Substitutions in a helical minibinder against a BON domain-containing protein

A tryptophan on a helix, flanked by basic and amide side chains, was the most distinctive residue of the binding site. The target was a BON domain-containing protein from unclassified Elusimicrobiota, possibly represented here by a single domain, and the binder was a 90-residue design with three helices. All structures and binding effects were computed rather than measured, so experiments might give different results.

Target sequence: MVDFSRKMDWQINNNVKVELVKRWINVQKLSISSIKGNVEIKGEIEFTGKLAQDKDRTAILNFLKMTDLALRGISNVRSVKWNITGWQRVGNRWIQTTEGQKKEAQQKETVKEQEHGGE

Starting binder sequence: SEELEEEFREYMEWMLRKLRRQLKELRKAPKNKRRIRRKFFDLLAELEVMREFVEEYEDYDGLEELIDEVDELIREARRLQRRFERRASQ

Predicted starting complex, target first:
Amino acid sequence: MVDFSRKMDWQINNNVKVELVKRWINVQKLSISSIKGNVEIKGEIEFTGKLAQDKDRTAILNFLKMTDLALRGISNVRSVKWNITGWQRVGNRWIQTTEGQKKEAQQKETVKEQEHGGE
Amino acid sequence: SEELEEEFREYMEWMLRKLRRQLKELRKAPKNKRRIRRKFFDLLAELEVMREFVEEYEDYDGLEELIDEVDELIREARRLQRRFERRASQ
């Protein structure tokens, strides 16, 4: 097994952040770490480009899928784990969580609880 | 530790030299290509991330000069990008 260096994890962290910035994601709302190539992204995902205007759920889900694939393609990345508010990757798909659906409903002044979006 | 701070500084200085070379190459680039516009976008994204990264380590000694260098490089890249866009429209 190749020994991971601190500089390699710094490089991975920077490359992940660059990829997110290039995809119009506000990295200031995220906590991004890399430990021996295992990346974890926590926090609130906030878009700074066109998606901030549209807020289309389907477009966001597809965007998250493509972003996740891009991050997994970064050199020396072994895994990518997401722990972000309102969205979750389940296998090969992305879903909006029950908490995310509830927050969206509250913003529309509608109180409607939907069951957990399992897949 | 002093060793970790020195490693971080060496990494940041290496990154700065890399990005300066990229900007120098863009200064010489042919006008009006979409590829060149994308390269400016990519360079500015890397500089922005570098700026944030050095701020995460602001407690380390001697980083003020690196921050200033990153900020100056950002300004230079944006000035050159604007000049490139003017030429491309001619």

In the starting model, the binder surrounded that tryptophan, W10, with L4, E7, F8 and Y11 from helix 1 and F53 and Y57 from helix 2. Helix 2 also ran along target N14, K17, V18, V21, K22 and W24. Salt bridges joined binder E7, E10, D42 and E56 to target R6, K7, K22 and K17, respectively. At each step, a script made substitutions in the best binder so far, called the reference, and the variant was compared with it.

Step 1 made the substitution W14E in helix 1, where the tryptophan only grazed target Q11. The change was predicted to boost binding and was carried forward. The new glutamate formed a salt bridge with target K7. The gain probably came from exchanging a large, underused ring for a negative charge within reach of a lysine.

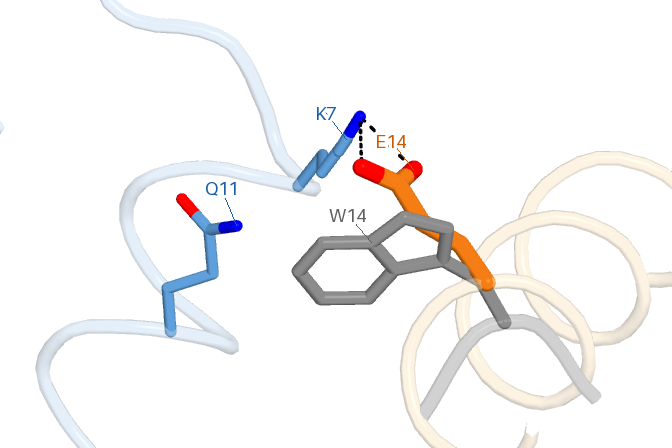
W14E is shown near target K7 and Q11, with the old side chain in gray, the new one in orange and target residues in blue. Dashes in these pictures mark polar contacts in a single prediction; only those that persist from model to model count as bonds in the text.

Step 2 combined F8I in helix 1 with A45P in helix 2. F8 lay against target W10, while A45 lightly brushed target V18, V21 and K22. The pair was predicted to destabilize the complex severely and was dropped. The variant could not be placed reliably on the target, so its contacts were unknown. Isoleucine lacks a flat face to lay against tryptophan and proline disrupts helical hydrogen bonding, so either could have contributed.

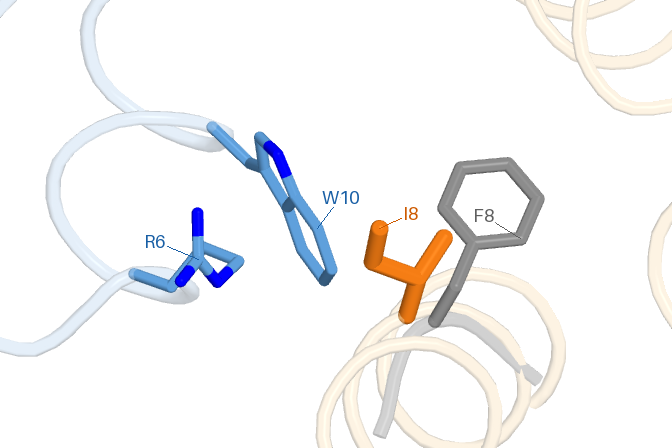
F8I is shown with target R6 and W10.

Step 3 introduced V49T in helix 2, at a valine nestled among target N14, K17 and V18. The variant was expected to be a much weaker binder, and the valine stayed. No dependable binding arrangement emerged. Threonine has nearly the shape of valine but replaces a methyl group with a hydroxyl, which suggested that burying a polar group here was costly.

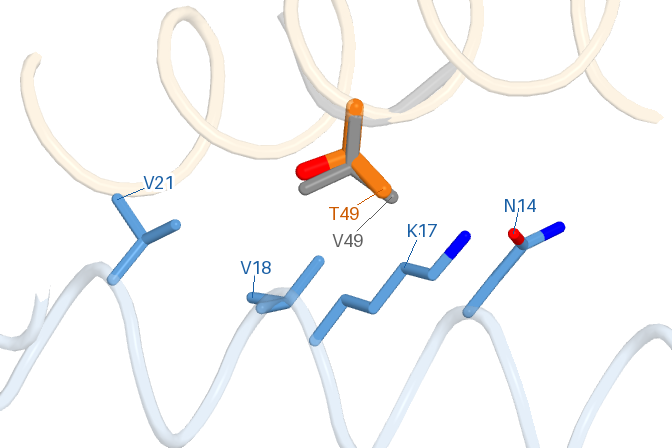
V49T is shown among target N14, K17, V18 and V21.

Step 4 brought together E7K in helix 1 and F41L and E46D in helix 2. In the reference, E7 rested on target W10, F41 on target K22 and W24, and E46 on target V18. The set was predicted to diminish binding sharply and was discarded. Its position on the target was uncertain. A lysine near target R6 may have been repelled, although the smaller side chains at binder positions 41 and 46 could also have lost packing.

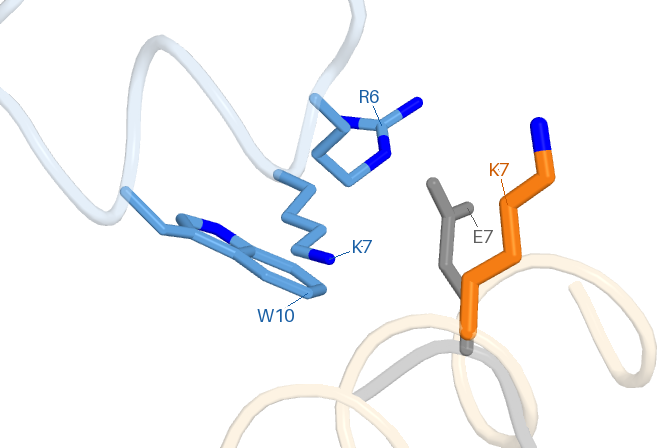
E7K is shown beside target R6, K7 and W10.

Step 5 tested L4I near the start of helix 1, where the leucine contacted target R6 and W10. This substitution was predicted to stabilize the complex, and the variant became the reference. I4 kept the contact with R6 but not with W10. Elsewhere, binder F53 gained packing against target N13, and binder Y57 lost its packing against W10. The helices may have settled a little differently, but these mixed changes did not clearly explain the gain.

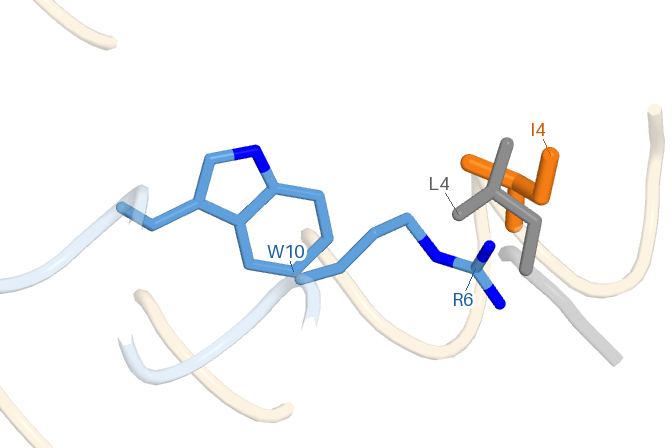
L4I is shown next to target R6 and W10.

Step 6 joined F8M and M15L in helix 1 with F41H in helix 2. F8 pressed on target W10, M15 just reached target N14, and F41 covered target K22 and W24. A far weaker binder was expected, so none of the three was kept. The model gave no trustworthy view of the new contacts. Loss of the aromatic ring at position 8, shared with step 2, was a plausible cause but was not isolated.

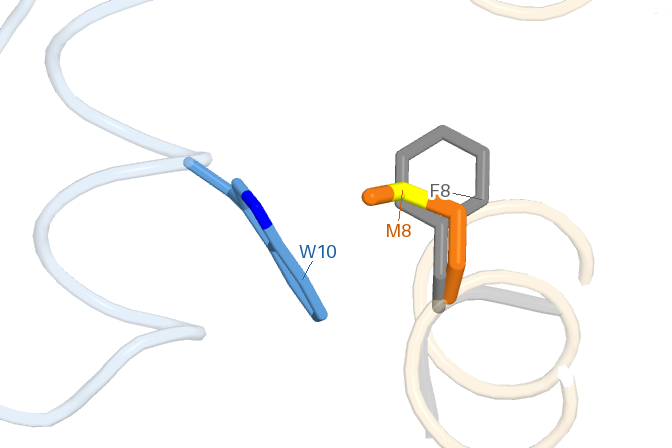
F8M is shown with target W10.

Step 7 comprised I4Y, E7K and E46D. I4 touched target R6, E7 formed a salt bridge with that arginine while lying on target W10, and E46 met target V18. Together they were predicted to destabilize the complex greatly, and the reference stood. The bound arrangement was left unresolved. Reversing the charge beside R6 was again a likely liability, though E46D also recurred from step 4 and the bulky tyrosine could have caused crowding.

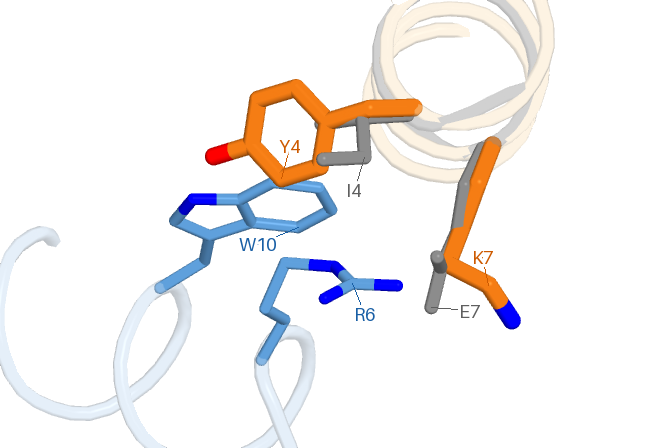
E7K and I4Y are shown near target R6 and W10.

Step 8 made F8N alone, replacing the helix 1 ring that leaned on target W10. Binding was predicted to diminish steeply, and F8 was retained. Although no reliable complex was obtained, the effect could now be assigned to one position. A small polar amide probably could not replace the broad nonpolar contact with the tryptophan, a reading consistent with the variants containing isoleucine or methionine there.

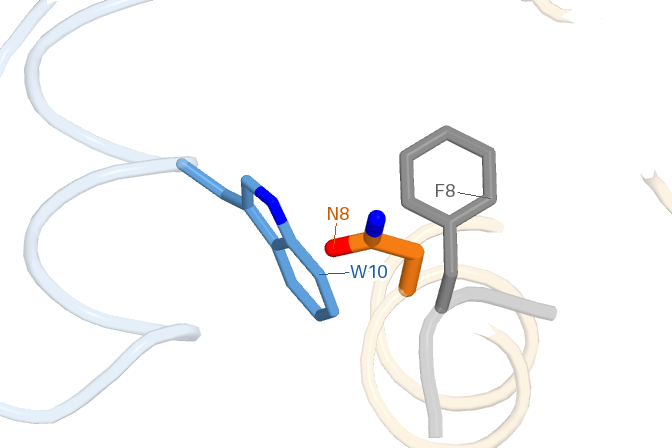
F8N is shown beside target W10.

Step 9 placed E65A in helix 3, at a residue with no persistent target contact. The variant was expected to be a weaker binder and was set aside. The alanine also made no lasting contact, while binder E52 gained a hydrogen bond to target Q28 and binder F53 lost its packing against target N13. The effect was presumably indirect, and the contacts did not establish its cause.

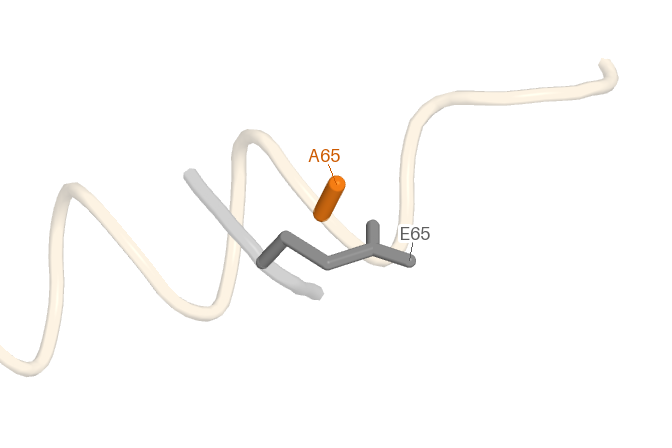
E65A is shown, with no target residue close enough to draw.

Step 10 examined E7Q, at the helix 1 glutamate that paired with target R6 and lay across target W10. This single change was predicted to destabilize the complex strongly and was not adopted. The model could not settle where the variant bound. Because glutamine preserves the length of glutamate while removing its charge, the salt bridge appeared to be the important feature, in agreement with both variants containing E7K.

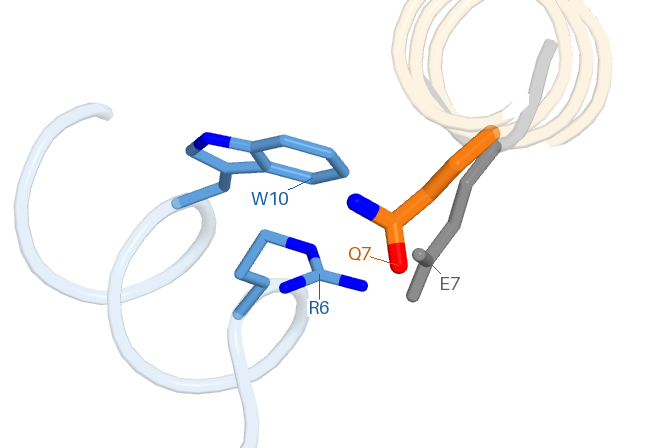
E7Q is shown with target R6 and W10.

Step 11 applied E69Q to a helix 3 glutamate that did not steadily engage the target. Predicted binding was essentially unchanged, and the reference was kept. Q69 likewise found no partner on the target, suggesting that this charge contributed little to the interaction.

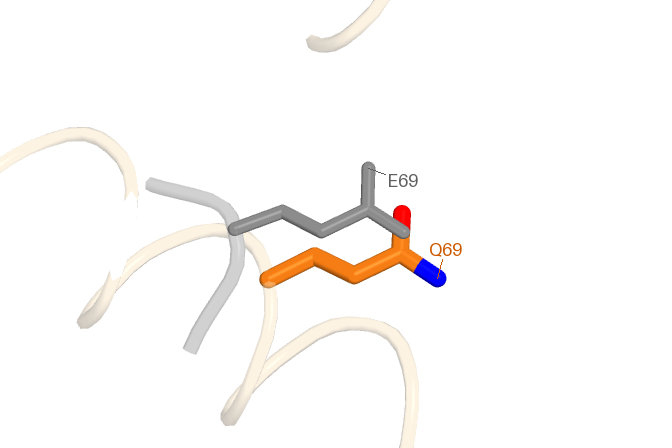
E69Q is shown without target residues, as none lay near enough.

Step 12 combined Y11F and L19Y in helix 1 with E46K in helix 2. Y11 sat against target K7, W10 and Q11, L19 had no regular target contact, and E46 rested on target V18. The combination was predicted to boost binding, and all three substitutions entered the reference.

F11 and K46 kept the packing partners of their predecessors, and Y19 added a hydrogen bond to target N14. Binder M15 and F53 also gained packing against N14, and binder I4 against W10. The new hydrogen bond and closer fit may have supplied the gain, but no single substitution could be credited.

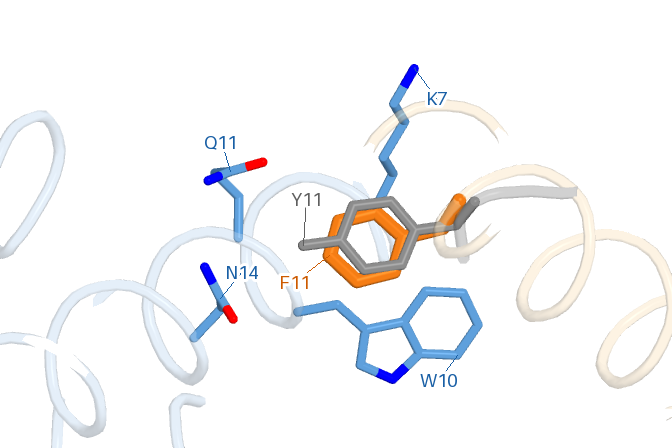
Y11F is shown among target K7, W10, Q11 and N14.

Step 13 paired D42Q with E56W, both in helix 2. D42 lay against target K22 and formed a salt bridge with it, and E56 formed another with target K17. The result was expected to be a much weaker binder and was not carried forward. Its contacts could not be assigned with confidence. Removing the acidic partners of both lysines probably eroded charge complementarity, although the two changes were not separated and the bulk of tryptophan may also have mattered.

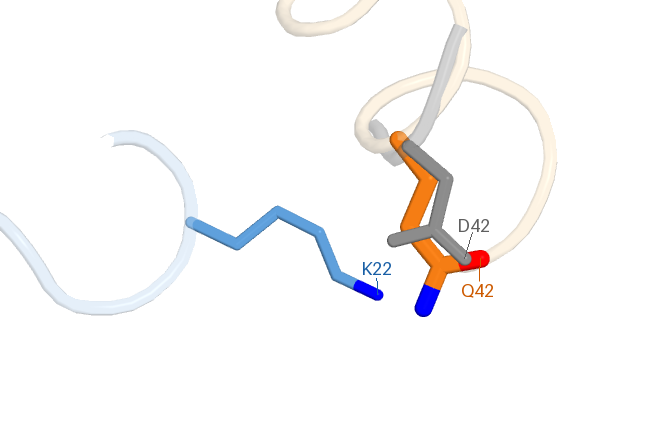
D42Q is shown next to target K22.

Step 14 made F41H and F53T in helix 2. At this stage, F41 contacted target W24, and F53 contacted target N13 and N14. The two substitutions were predicted to stabilize the complex and were both adopted. H41 lay against target K22 and W24 and hydrogen-bonded to the K22 backbone, whereas T53 only skimmed target K17. Binder A45 gained packing against K22, while binder V49 lost its packing against N14 and binder Y57 its hydrogen bond to target W10.

Histidine may have suited this end of the site because it offers both a flat ring and a hydrogen-bonding nitrogen, though its share of the gain was not isolated. Its presence here also suggested that the loss in step 6 owed more to the helix 1 substitutions.

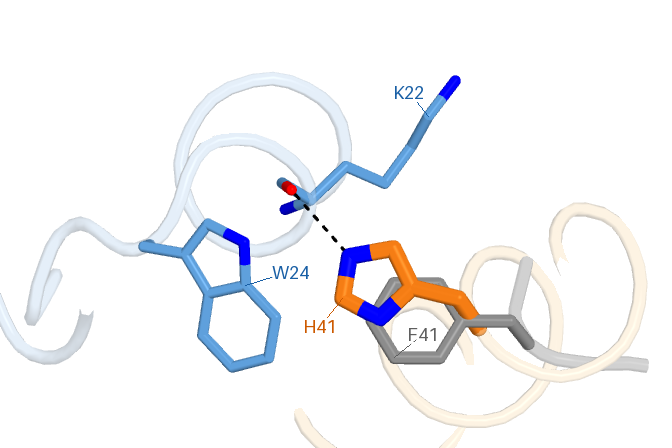
F41H is shown beside target K22 and W24.

Step 15 introduced S89A at the end of helix 3, where the serine had no lasting contact with the target. The variant was expected to be neither a stronger nor a weaker binder, so S89 remained. The alanine also stayed out of the interface, which probably explained why the hydroxyl was dispensable.

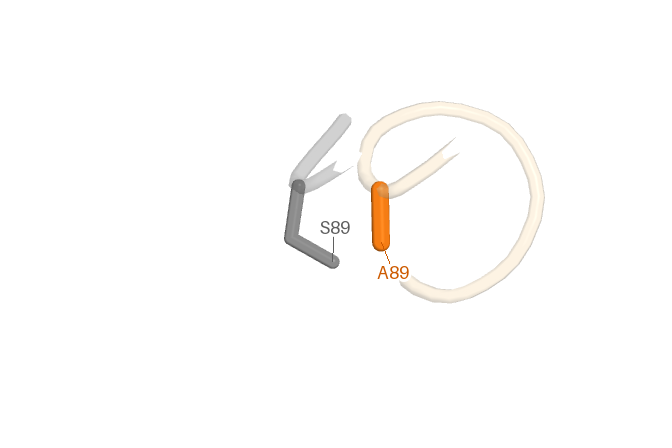
S89A is shown, with no target residue in drawing range.

Step 16 tested L63M early in helix 3, at a leucine lacking any consistent target partner. The predicted stability of the complex stayed about the same, and the reference was unchanged. Methionine gained no such partner and presumably served as a comparable nonpolar side chain within the binder.

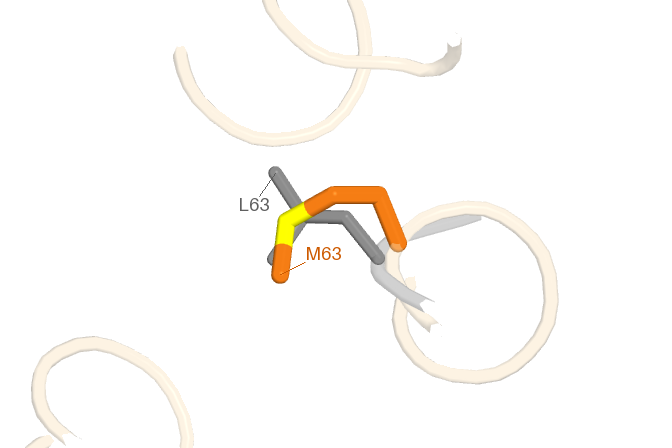
L63M is shown, with the target too distant to appear.

Step 17 coupled Y60F, in the loop before helix 3, with Q81R in that helix. Neither original residue touched the target steadily. The pair was predicted to leave binding much as it was and was not retained. Both new side chains remained outside the interface, the likely reason for their lack of effect.

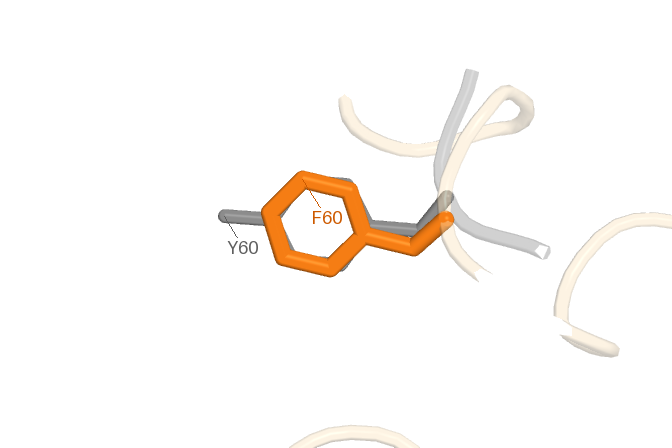
Y60F is shown, with no target residue near enough to include.

Step 18 made A45P alone in helix 2, where the alanine now fitted against target V21 and K22. Proline was predicted to diminish binding, and the alanine was kept. P45 still met both target residues, but binder H41 lost its hydrogen bond to the K22 backbone and its packing against target W24, and binder D42 lost its packing against K22. Proline lacks the backbone hydrogen that would bond to the preceding turn, so it probably distorted the stretch carrying H41 and D42.

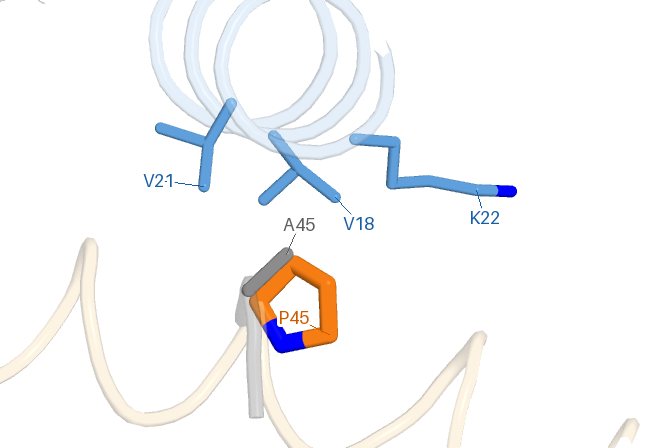
A45P is shown with target V18, V21 and K22.

The best design overall was the variant from step 14, which carried L4I, Y11F, W14E, L19Y, F41H, E46K and F53T. It was expected to be a far stronger binder than the starting design, and its interface was modelled with confidence.

Final binder sequence: SEEIEEEFREFMEEMLRKYRRQLKELRKAPKNKRRIRRKFHDLLAKLEVMRETVEEYEDYDGLEELIDEVDELIREARRLQRRFERRASQ

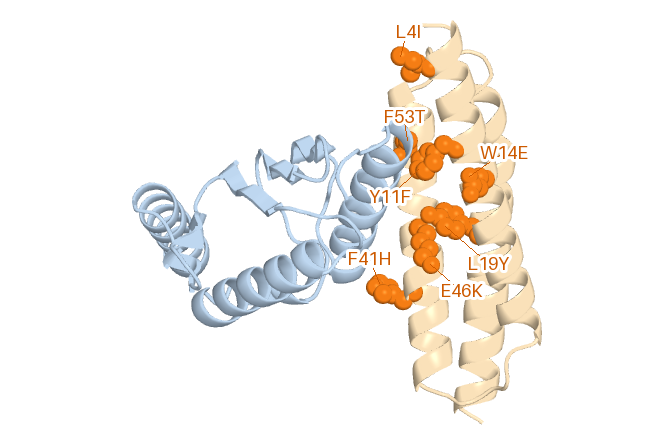
The final complex is shown with the target in pale blue, the binder in pale orange and the side chains that differ from the start as orange spheres.

Taken together, the predictions favored a binder that enclosed target W10 in nonpolar surface and met the surrounding basic residues with acids. On binder helix 1, I4, F8 and F11 supplied the packing, with the clearest evidence for an aromatic ring at position 8. Glutamates at positions 7 and 14 paired with target R6 and K7, and each was supported by a single substitution. Binder Y19 offered a hydrogen bond to target N14, although it was tested only in combination.

On binder helix 2, the predictions favored compact nonpolar residues, A45 and V49, against the target stretch from K17 to K22. Acids at binder positions 42 and 56 matched those two lysines, and histidine at 41 joined packing with a backbone hydrogen bond, with support in both cases coming from paired substitutions. Position 46 did not appear to need an acid, nor position 53 a ring. Helix 3 offered no gains, though E65A showed that a change away from the interface could still carry a predicted cost. The changes the models disfavored most clearly were removing the negative charge at position 7, giving up the ring at 8, adding a polar group at 49 and placing proline at 45.